Design review: a minibinder for an Azospirillum gamma-glutamylcyclotransferase family protein

Target sequence: MDAENRLAVYGTLRLGQPNWRRLLGAAHHLGTHGLDGFRLYDGGSFPYAVPSAGSRIVVDLFAIDAAMLKACDWLEGHPDHYRRRRVVVAGQGAWLYCVEEAAGRPPIAHGDWLRHSRAPAGAA

Starting binder, 67 residues: NIQEEVRNMSEEELEIFYMVQGLGEHKKMTYKEFFKRYPGFSKESLFRIQFFGRFRYLNELDELASQ

Predicted starting complex, target first:
């Protein structure tokens, strides 16, 4: 196994979400954790994580290999759309795909895409 | 929902997806190159096309694998 490759995901790659099985189905799930320093925004069918002091988002952490990272880079449109950066989740280094601005999108104050995406319209 | 958005992609939107991704006979194009060629094209529209196009592409691969 190559060096410490971990991916923290908050949207369509989260456990049980539409792209999880396709790209991360063989990856070891290292739990669901909070990640400080980011705020989640509603992009409609997918969320955006934006650096934001004092905010916190909910992520699933996965141990991944280089092939999985490459596939996730494609899915996330890295670097043209999302850009990945190093973060620390549960004391471990990991990659996170994020954007630099909310661009007028509504915030998801509780930071949990799974809670948000399961809510009926207007319940947010 | 995602599935409805994917089903409703127009032929023009699919062509843009293929063009940017370099699928078929297309040479892959960065977003920067795309906007240089098509100034005034909506950034939000391109992002949505690429997002839903990827879902569609993965669905098609899943369908082929099941055959």
């Amino acid at each position: 196994m190559d060096a410490e490759n971990r991916l923290a995901v908050y949207g369509t790659l989260r456990l049980g979400q539409p792209n999880w099985r396709r790209l991360l189905g063989a990856a070891h799930h290292l739990g669901t954790h909070g990640l400080d320093g980011f705020r989640l925004y509603d992009g409609g069918s997918f969320p955006y994580a934006v650096p934001s002091a004092g905010s916190r988002i909910v992520v699933d952490l996965f141990a991944i290999d280089a092939a999985m990272l490459k596939a996730c880079d494609w899915l996330e449109g890295h670097p043209d759309h999302y850009r990945r950066r190093r973060v620390v989740v549960a004391g471990q280094g990991a990659w996170l795909y994020c954007v630099e601005e909310a661009a007028g999108r509504p915030p998801i104050a509780h930071g949990d895409w799974l809670r948000h995406s399961r809510a009926p319209a207007g319940a947010a | 929902n995602i599935q409805e958005e994917v089903r409703n992609m127009s032929e023009e939107e699919l062509e843009i997806f293929y063009m940017v991704q370099g699928l078929g006979e297309h040479k892959k194009m960065t977003y920067k190159e795309f906007f240089k060629r098509y100034p005034g094209f909506s950034k939000e529209s391109l992002f949505r096309i690429q997002f839903f196009g990827r879902f569609r592409y993965l669905n098609e691969l899943d369908e082929l694998a099941s055959q």

The site on this gamma-glutamylcyclotransferase family protein combines helical residues (N19, R22, L23, W74, L75, E76) with loop residues (T12, P18, G43, S45, F46, G77, D80, H81, R105). All structures here are models, and every effect on binding is predicted by scoring them rather than measured. The starting binder, which has no reliable docked position, serves as the first lead. Each variant is built from the current lead and compared with it.

The first variant is Q21→N + E44→Q + R48→L, shortening an amide in the binder's helix 2 and removing two charges from helix 4. None of these residues has contacts that can be trusted yet. The variant is inferior by the score. It also lacks a dependable placement, so there is no interface from which to read a cause.

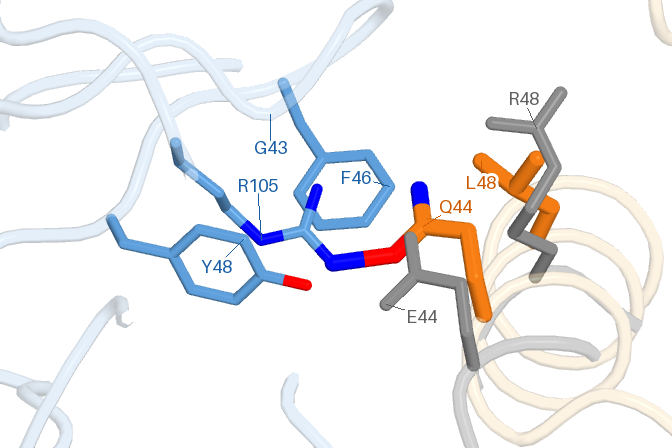
E44→Q and R48→L near target G43, F46 and R105, with old side chains in gray, new ones in orange and target residues in blue. Here and below, any dashes link polar atoms that lie close in one sampled model; the text follows the consensus of the predictions, so the two can differ.

E44→P + F51→L + F52→W + L58→V alters four helix 4 residues, again with no established partners. The result is a predicted loss, and the binder remains unplaced. Proline and valine can be awkward in a helix, but no contacts support that explanation.

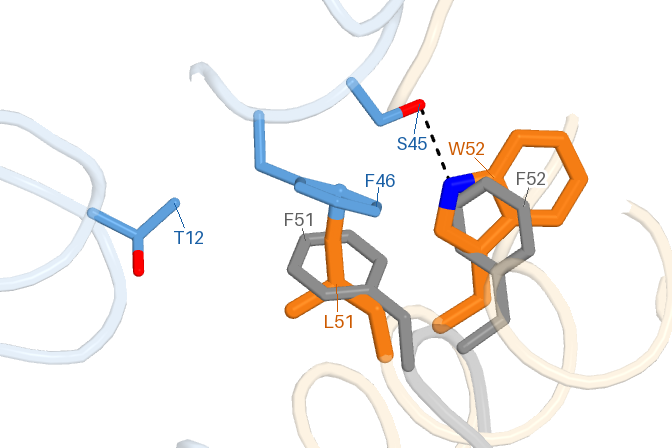
F51→L and F52→W near target T12, S45 and F46.

F47→N replaces a helix 4 aromatic ring, whose partners are unknown, with a small amide. The modelled interface improves greatly. The binder now docks convincingly, with N47 resting against target H81. Possibly the phenylalanine is too bulky or too greasy for this polar loop. This variant becomes the current lead.

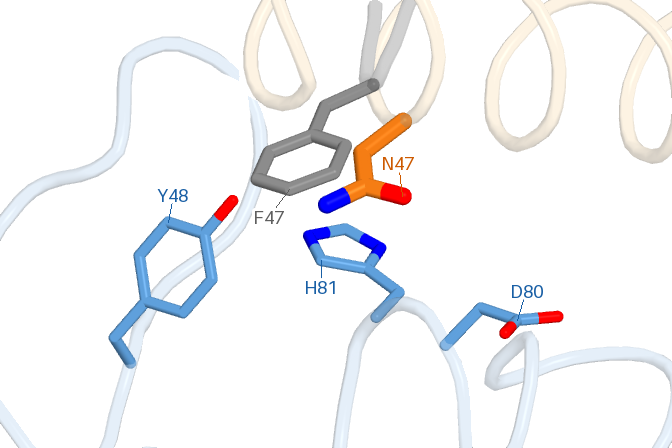
F47→N beside target D80 and H81.

K43→N + F51→Q + F55→V changes three helix 4 residues. In the lead, K43 hydrogen-bonds to the backbone of target D80, F51 lies against target F46, and F55 covers target P18 and N19. Computed binding goes down. N43 finds no lasting partner, Q51 stays on F46 and adds a hydrogen bond to the target's L75 backbone, and V55 only grazes N19 and L75. Binder I2 also reaches target P18. The new bonding apparently fails to repay what is lost, though no one swap can be blamed.

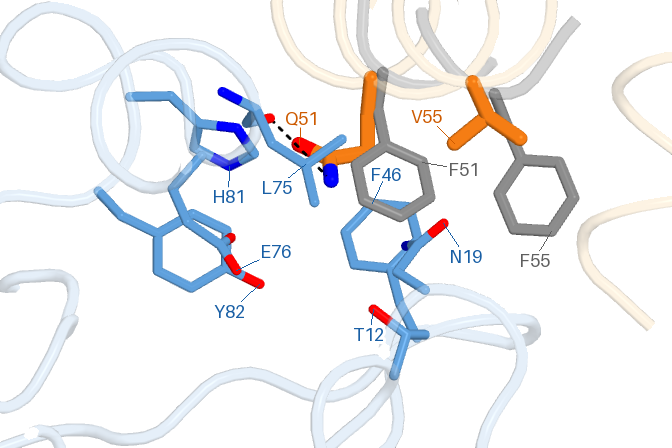
F51→Q and F55→V among target N19, F46, L75 and H81.

Next comes Q21→H + R48→E + F52→L + D62→E. Binder Q21 hydrogen-bonds to target W74, R48 bonds to the target's G43 backbone, F52 sits on target S45 and F46, and D62 forms a salt bridge with target R22. The variant comes out far behind in the prediction. It no longer docks reliably, and with changes spread across the whole face, the cause cannot be localized.

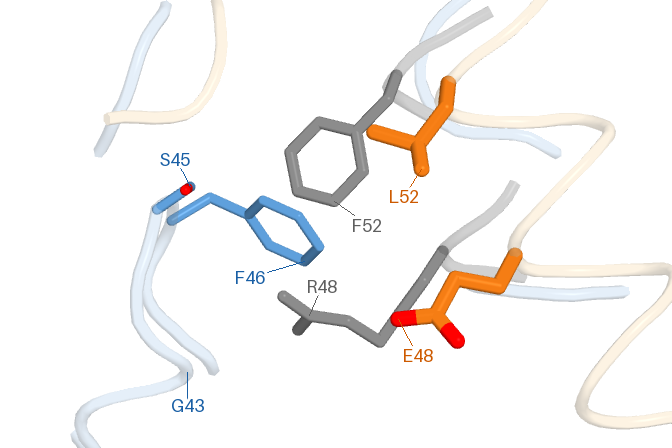
R48→E and F52→L near target G43, S45 and F46.

R54→E + F55→H + N59→E + D62→E makes the later part of helix 4 more acidic. R54 lies along target W74 and L75 and hydrogen-bonds to their backbone, F55 touches target P18 and N19, and N59 and D62 both engage target R22. A large predicted loss follows, and the docking becomes uncertain. One suspect is the charge reversal at 54, since glutamate cannot normally donate hydrogen bonds to backbone carbonyls.

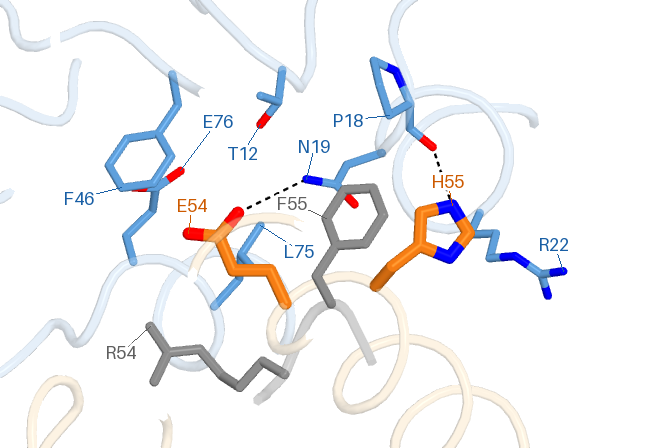
R54→E and F55→H near target P18, N19, R22 and L75.

R54→F changes that arginine alone, putting a ring in place of the side chain that both packs against and bonds to target W74 and L75. It is far inferior by the score, with no trustworthy placement. Those target residues lie near the end of a helix, where exposed carbonyls commonly welcome a positive hydrogen-bond donor. Phenylalanine offers only a nonpolar surface, which is probably not enough.

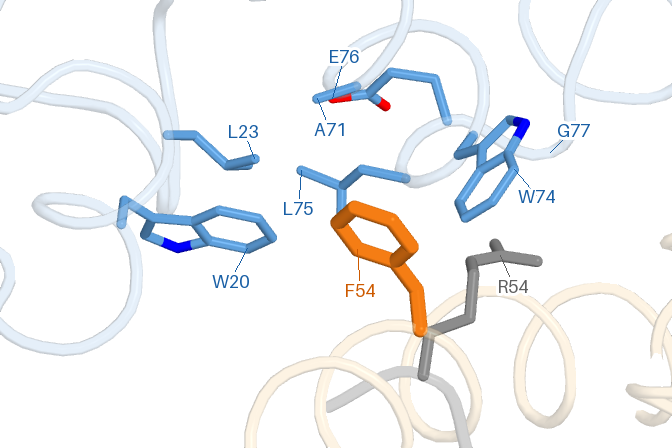
R54→F beside target W74, L75, E76 and G77.

L58→Q puts a polar side chain where the helix 4 leucine nestles against target R22 and W74. Computed binding drops sharply, and the model cannot settle on a position for the binder. The tryptophan ring and the arginine's carbon chain likely form a greasy patch that suits leucine better than an amide.

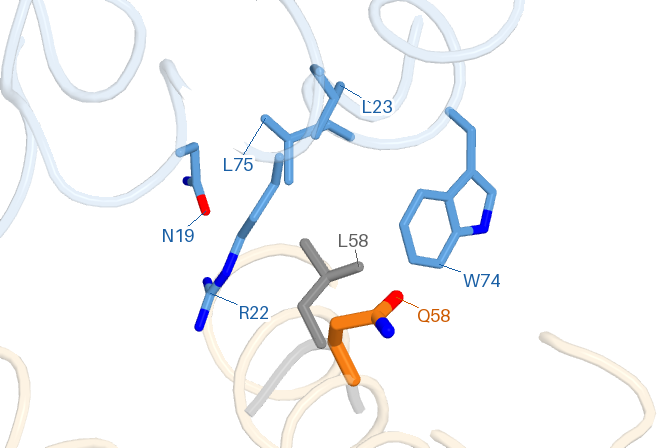
L58→Q near target R22, L23 and W74, with the variant laid onto the earlier design's pose.

F55→V now appears by itself, removing the ring that lies on target P18 and N19. This is a predicted gain. V55 just brushes target N19 and L75, while the binder's helix 1 makes new contacts, I2 with target P18 and E5 through a hydrogen bond to target S45. The smaller side chain may leave room for that helix to approach. The result also points to K43→N, F51→Q or both as the cost in the earlier triple swap. V55 joins N47 in the current lead.

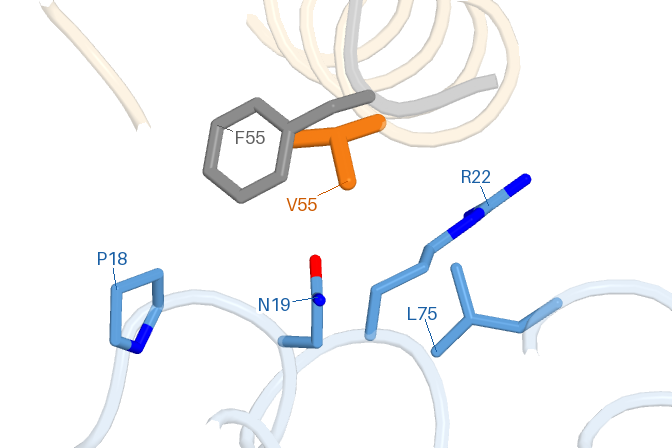
F55→V among target P18, N19, R22 and L75.

Y31→N + N47→Q + F51→Y + R54→S touches helices 3 and 4. Y31 rests on target D80, N47 on H81 and F51 on F46, while R54 holds target W74 and L75. The modelled interface deteriorates badly, leaving no credible docked structure. Serine's inability to match arginine's reach fits the other results at 54, but the other three swaps may contribute.

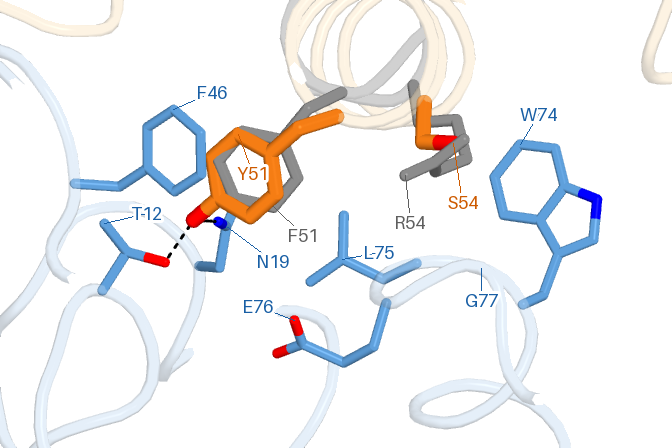
F51→Y and R54→S near target F46, W74, L75 and E76.

R48→E alone reverses the charge of the helix 4 residue that hydrogen-bonds to the backbone of target G43. It falls far behind in the prediction. E48 does form a salt bridge with target R105, but the hydrogen bonds from binder E5 to target S45 and from binder K43 to target D80 disappear. The new pairing may pull the binder into a poorer fit. An attractive local contact need not help the whole interface.

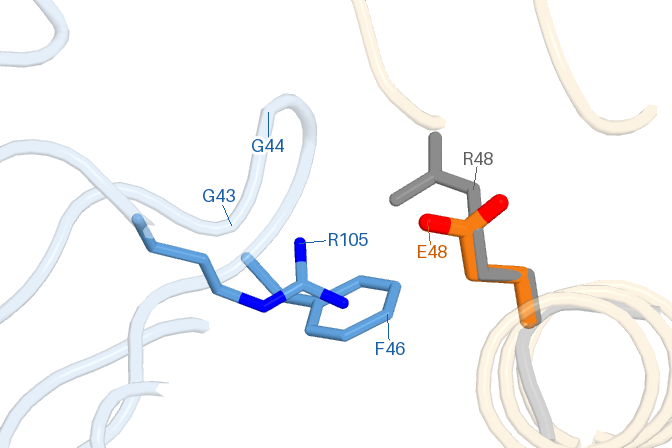
R48→E near target G43, F46 and R105.

In E5→D + E44→D + F52→L, all three side chains shrink. E5 in helix 1 hydrogen-bonds to target S45, while in helix 4, E44 skims target R105 and F52 packs against target S45 and F46. Computed binding goes up. D5 keeps the bond to S45, D44 forms a salt bridge with R105, and L52 makes only glancing contact with S45. Binder K43 and R48 both lose their bonds to the target backbone, so neither bond seems essential. Position 44 may be a better place than 48 from which to reach R105, although the credit belongs to the set. All three swaps enter the current lead.

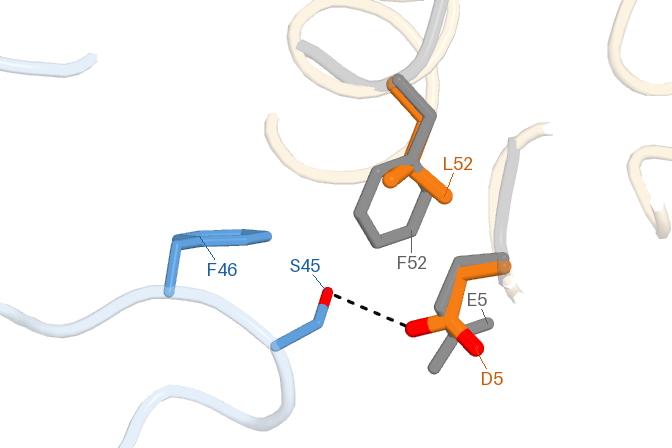
F52→L and E5→D beside target S45 and F46.

F51→I substitutes a branched aliphatic side chain for the ring that now sits among target F46, L75 and H81. The predicted loss is large. I51 still touches F46 and H81 but trades L75 for E76. Binder I2 gains target T12, whereas R54 loses its hydrogen bond to target L75 and L61 leaves target R22. The flat ring probably fills this space in a way that keeps the rest of helix 4 seated.

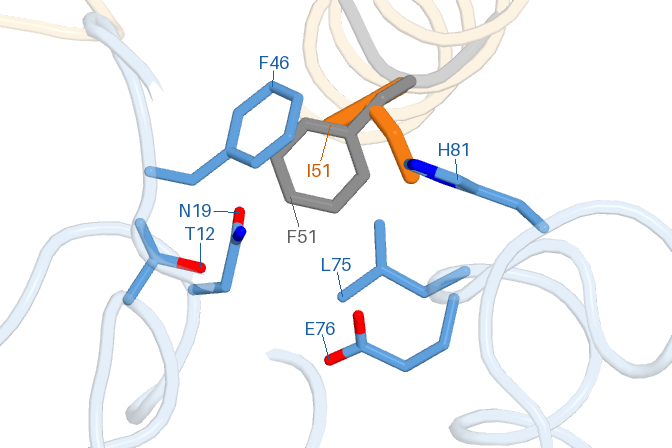
F51→I among target F46, L75, E76 and H81.

I2→L + Q3→E + Y18→R + Q21→E reworks helices 1 and 2. I2 contacts target P18 and S45, Q3 lightly touches P18, Y18 has no consistent target partner, and Q21 hydrogen-bonds to target W74. The variant is superior by the score. L2 extends its packing to target T12, and E21 keeps the bond to W74 while also lying against it. E3 and R18 engage the target no more than their predecessors, and binder K43 regains the target's D80 backbone. Closer packing at 2 and 21 is a plausible reason, though neither is tested alone. The four swaps carry forward into the current lead.

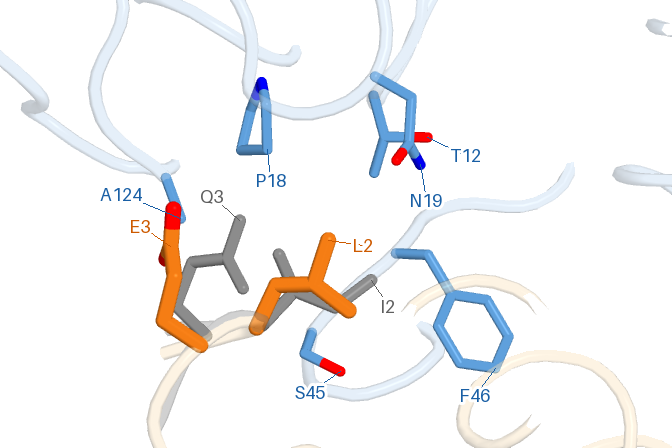
I2→L and Q3→E near target T12, P18, N19 and S45.

R54→W places the largest aromatic side chain where arginine packs and hydrogen-bonds at target W74 and L75. The modelled interface deteriorates severely, and no dependable docking survives. Tryptophan has a hydrogen-bond donor, but it is rigid and uncharged. As with glutamate, phenylalanine and serine, what is missing seems to be a long, flexible, positive donor.

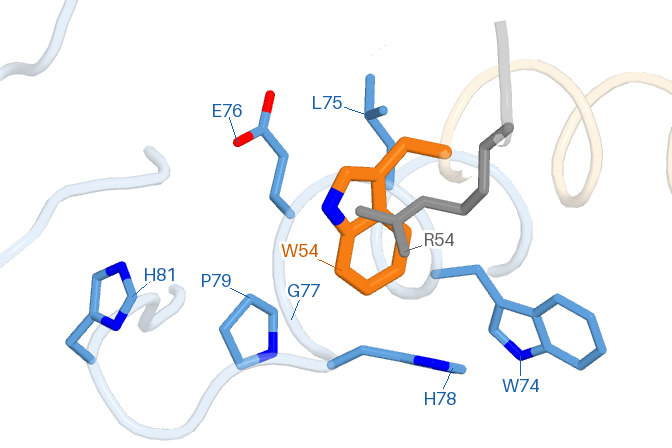
R54→W beside target W74, L75, E76 and G77.

N1→F + E21→M + L52→G + N59→D spans the binder. N1 at the chain's start and L52 in helix 4 only graze target S45, E21 bonds to and packs against target W74, and N59 by now has no persistent target contact. Computed binding goes down steeply, and the binder's placement becomes unreliable. Methionine cannot reproduce the hydrogen bond to W74, and glycine may weaken helix 4, but these effects cannot be separated.

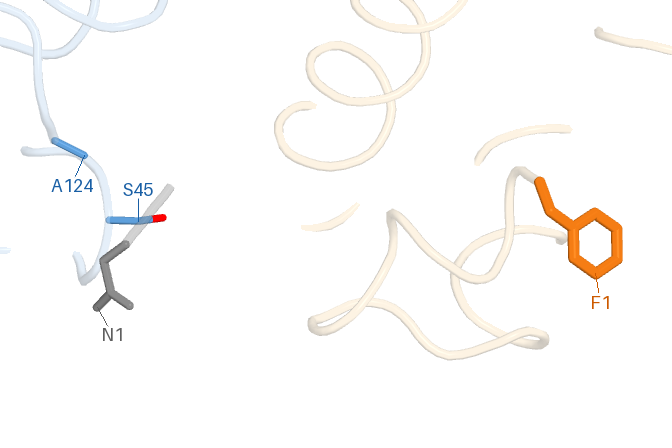
N1→F near target S45 and A124, with the variant laid onto the earlier design's pose.

E25→G + F41→M + D62→E alters two binder loop residues with no stable target contacts, along with the helix 4 aspartate that packs and pairs with target R22. The variant comes out behind in the prediction. G25 and M41 stay unengaged, while E62 forms salt bridges with target R21 and R22 but no longer packs against R22. Binder L58 gains target L23, yet E21 loses its packing on target W74, F51 leaves H81, and K43 releases D80. Either the longer acid or the loop changes may shift the binder.

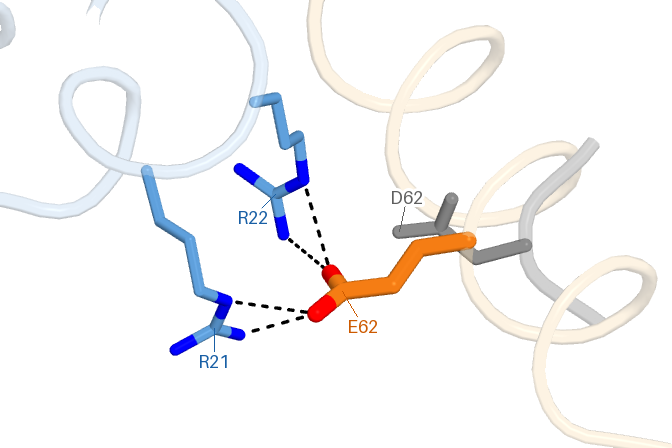
D62→E beside target R21 and R22.

The best design overall carries I2→L + Q3→E + E5→D + Y18→R + Q21→E + E44→D + F47→N + F52→L + F55→V. It is far superior to the start by the score, and its interface is modelled with confidence.

Final binder: NLEEDVRNMSEEELEIFRMVEGLGEHKKMTYKEFFKRYPGFSKDSLNRIQFLGRVRYLNELDELASQ

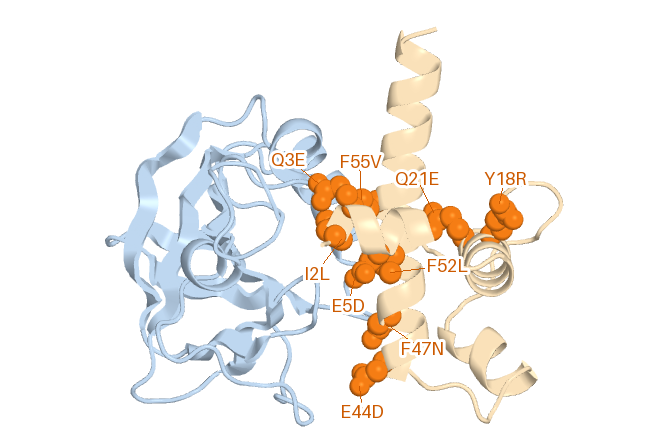
The whole final complex, with the target pale blue, the binder pale orange and side chains that differ from the start shown as orange spheres.

For this target, the predictions favor an interface carried by the binder's helix 4. Single swaps give the clearest support for arginine at 54 against the backbone of target W74 and L75, phenylalanine at 51 among target F46, L75 and H81, and a hydrophobic leucine at 58 on target R22 and W74. They also favor smaller residues over phenylalanine at two places, asparagine at 47 beside target H81 and valine at 55 near target N19.

The supporting contacts are less well isolated. Aspartates at 44 and 62 pair with target R105 and R22, L2 packs against target T12, P18 and S45, and D5 hydrogen-bonds to S45. Binder E21 and Y57 engage target W74, while Y31 and K43 hold target D80.

The predictions argue against replacing R54, even with a large aromatic, and against isoleucine at 51, a polar amide at 58 or an acid at 48. A new salt bridge or hydrogen bond is expected to help only if the surrounding fit survives.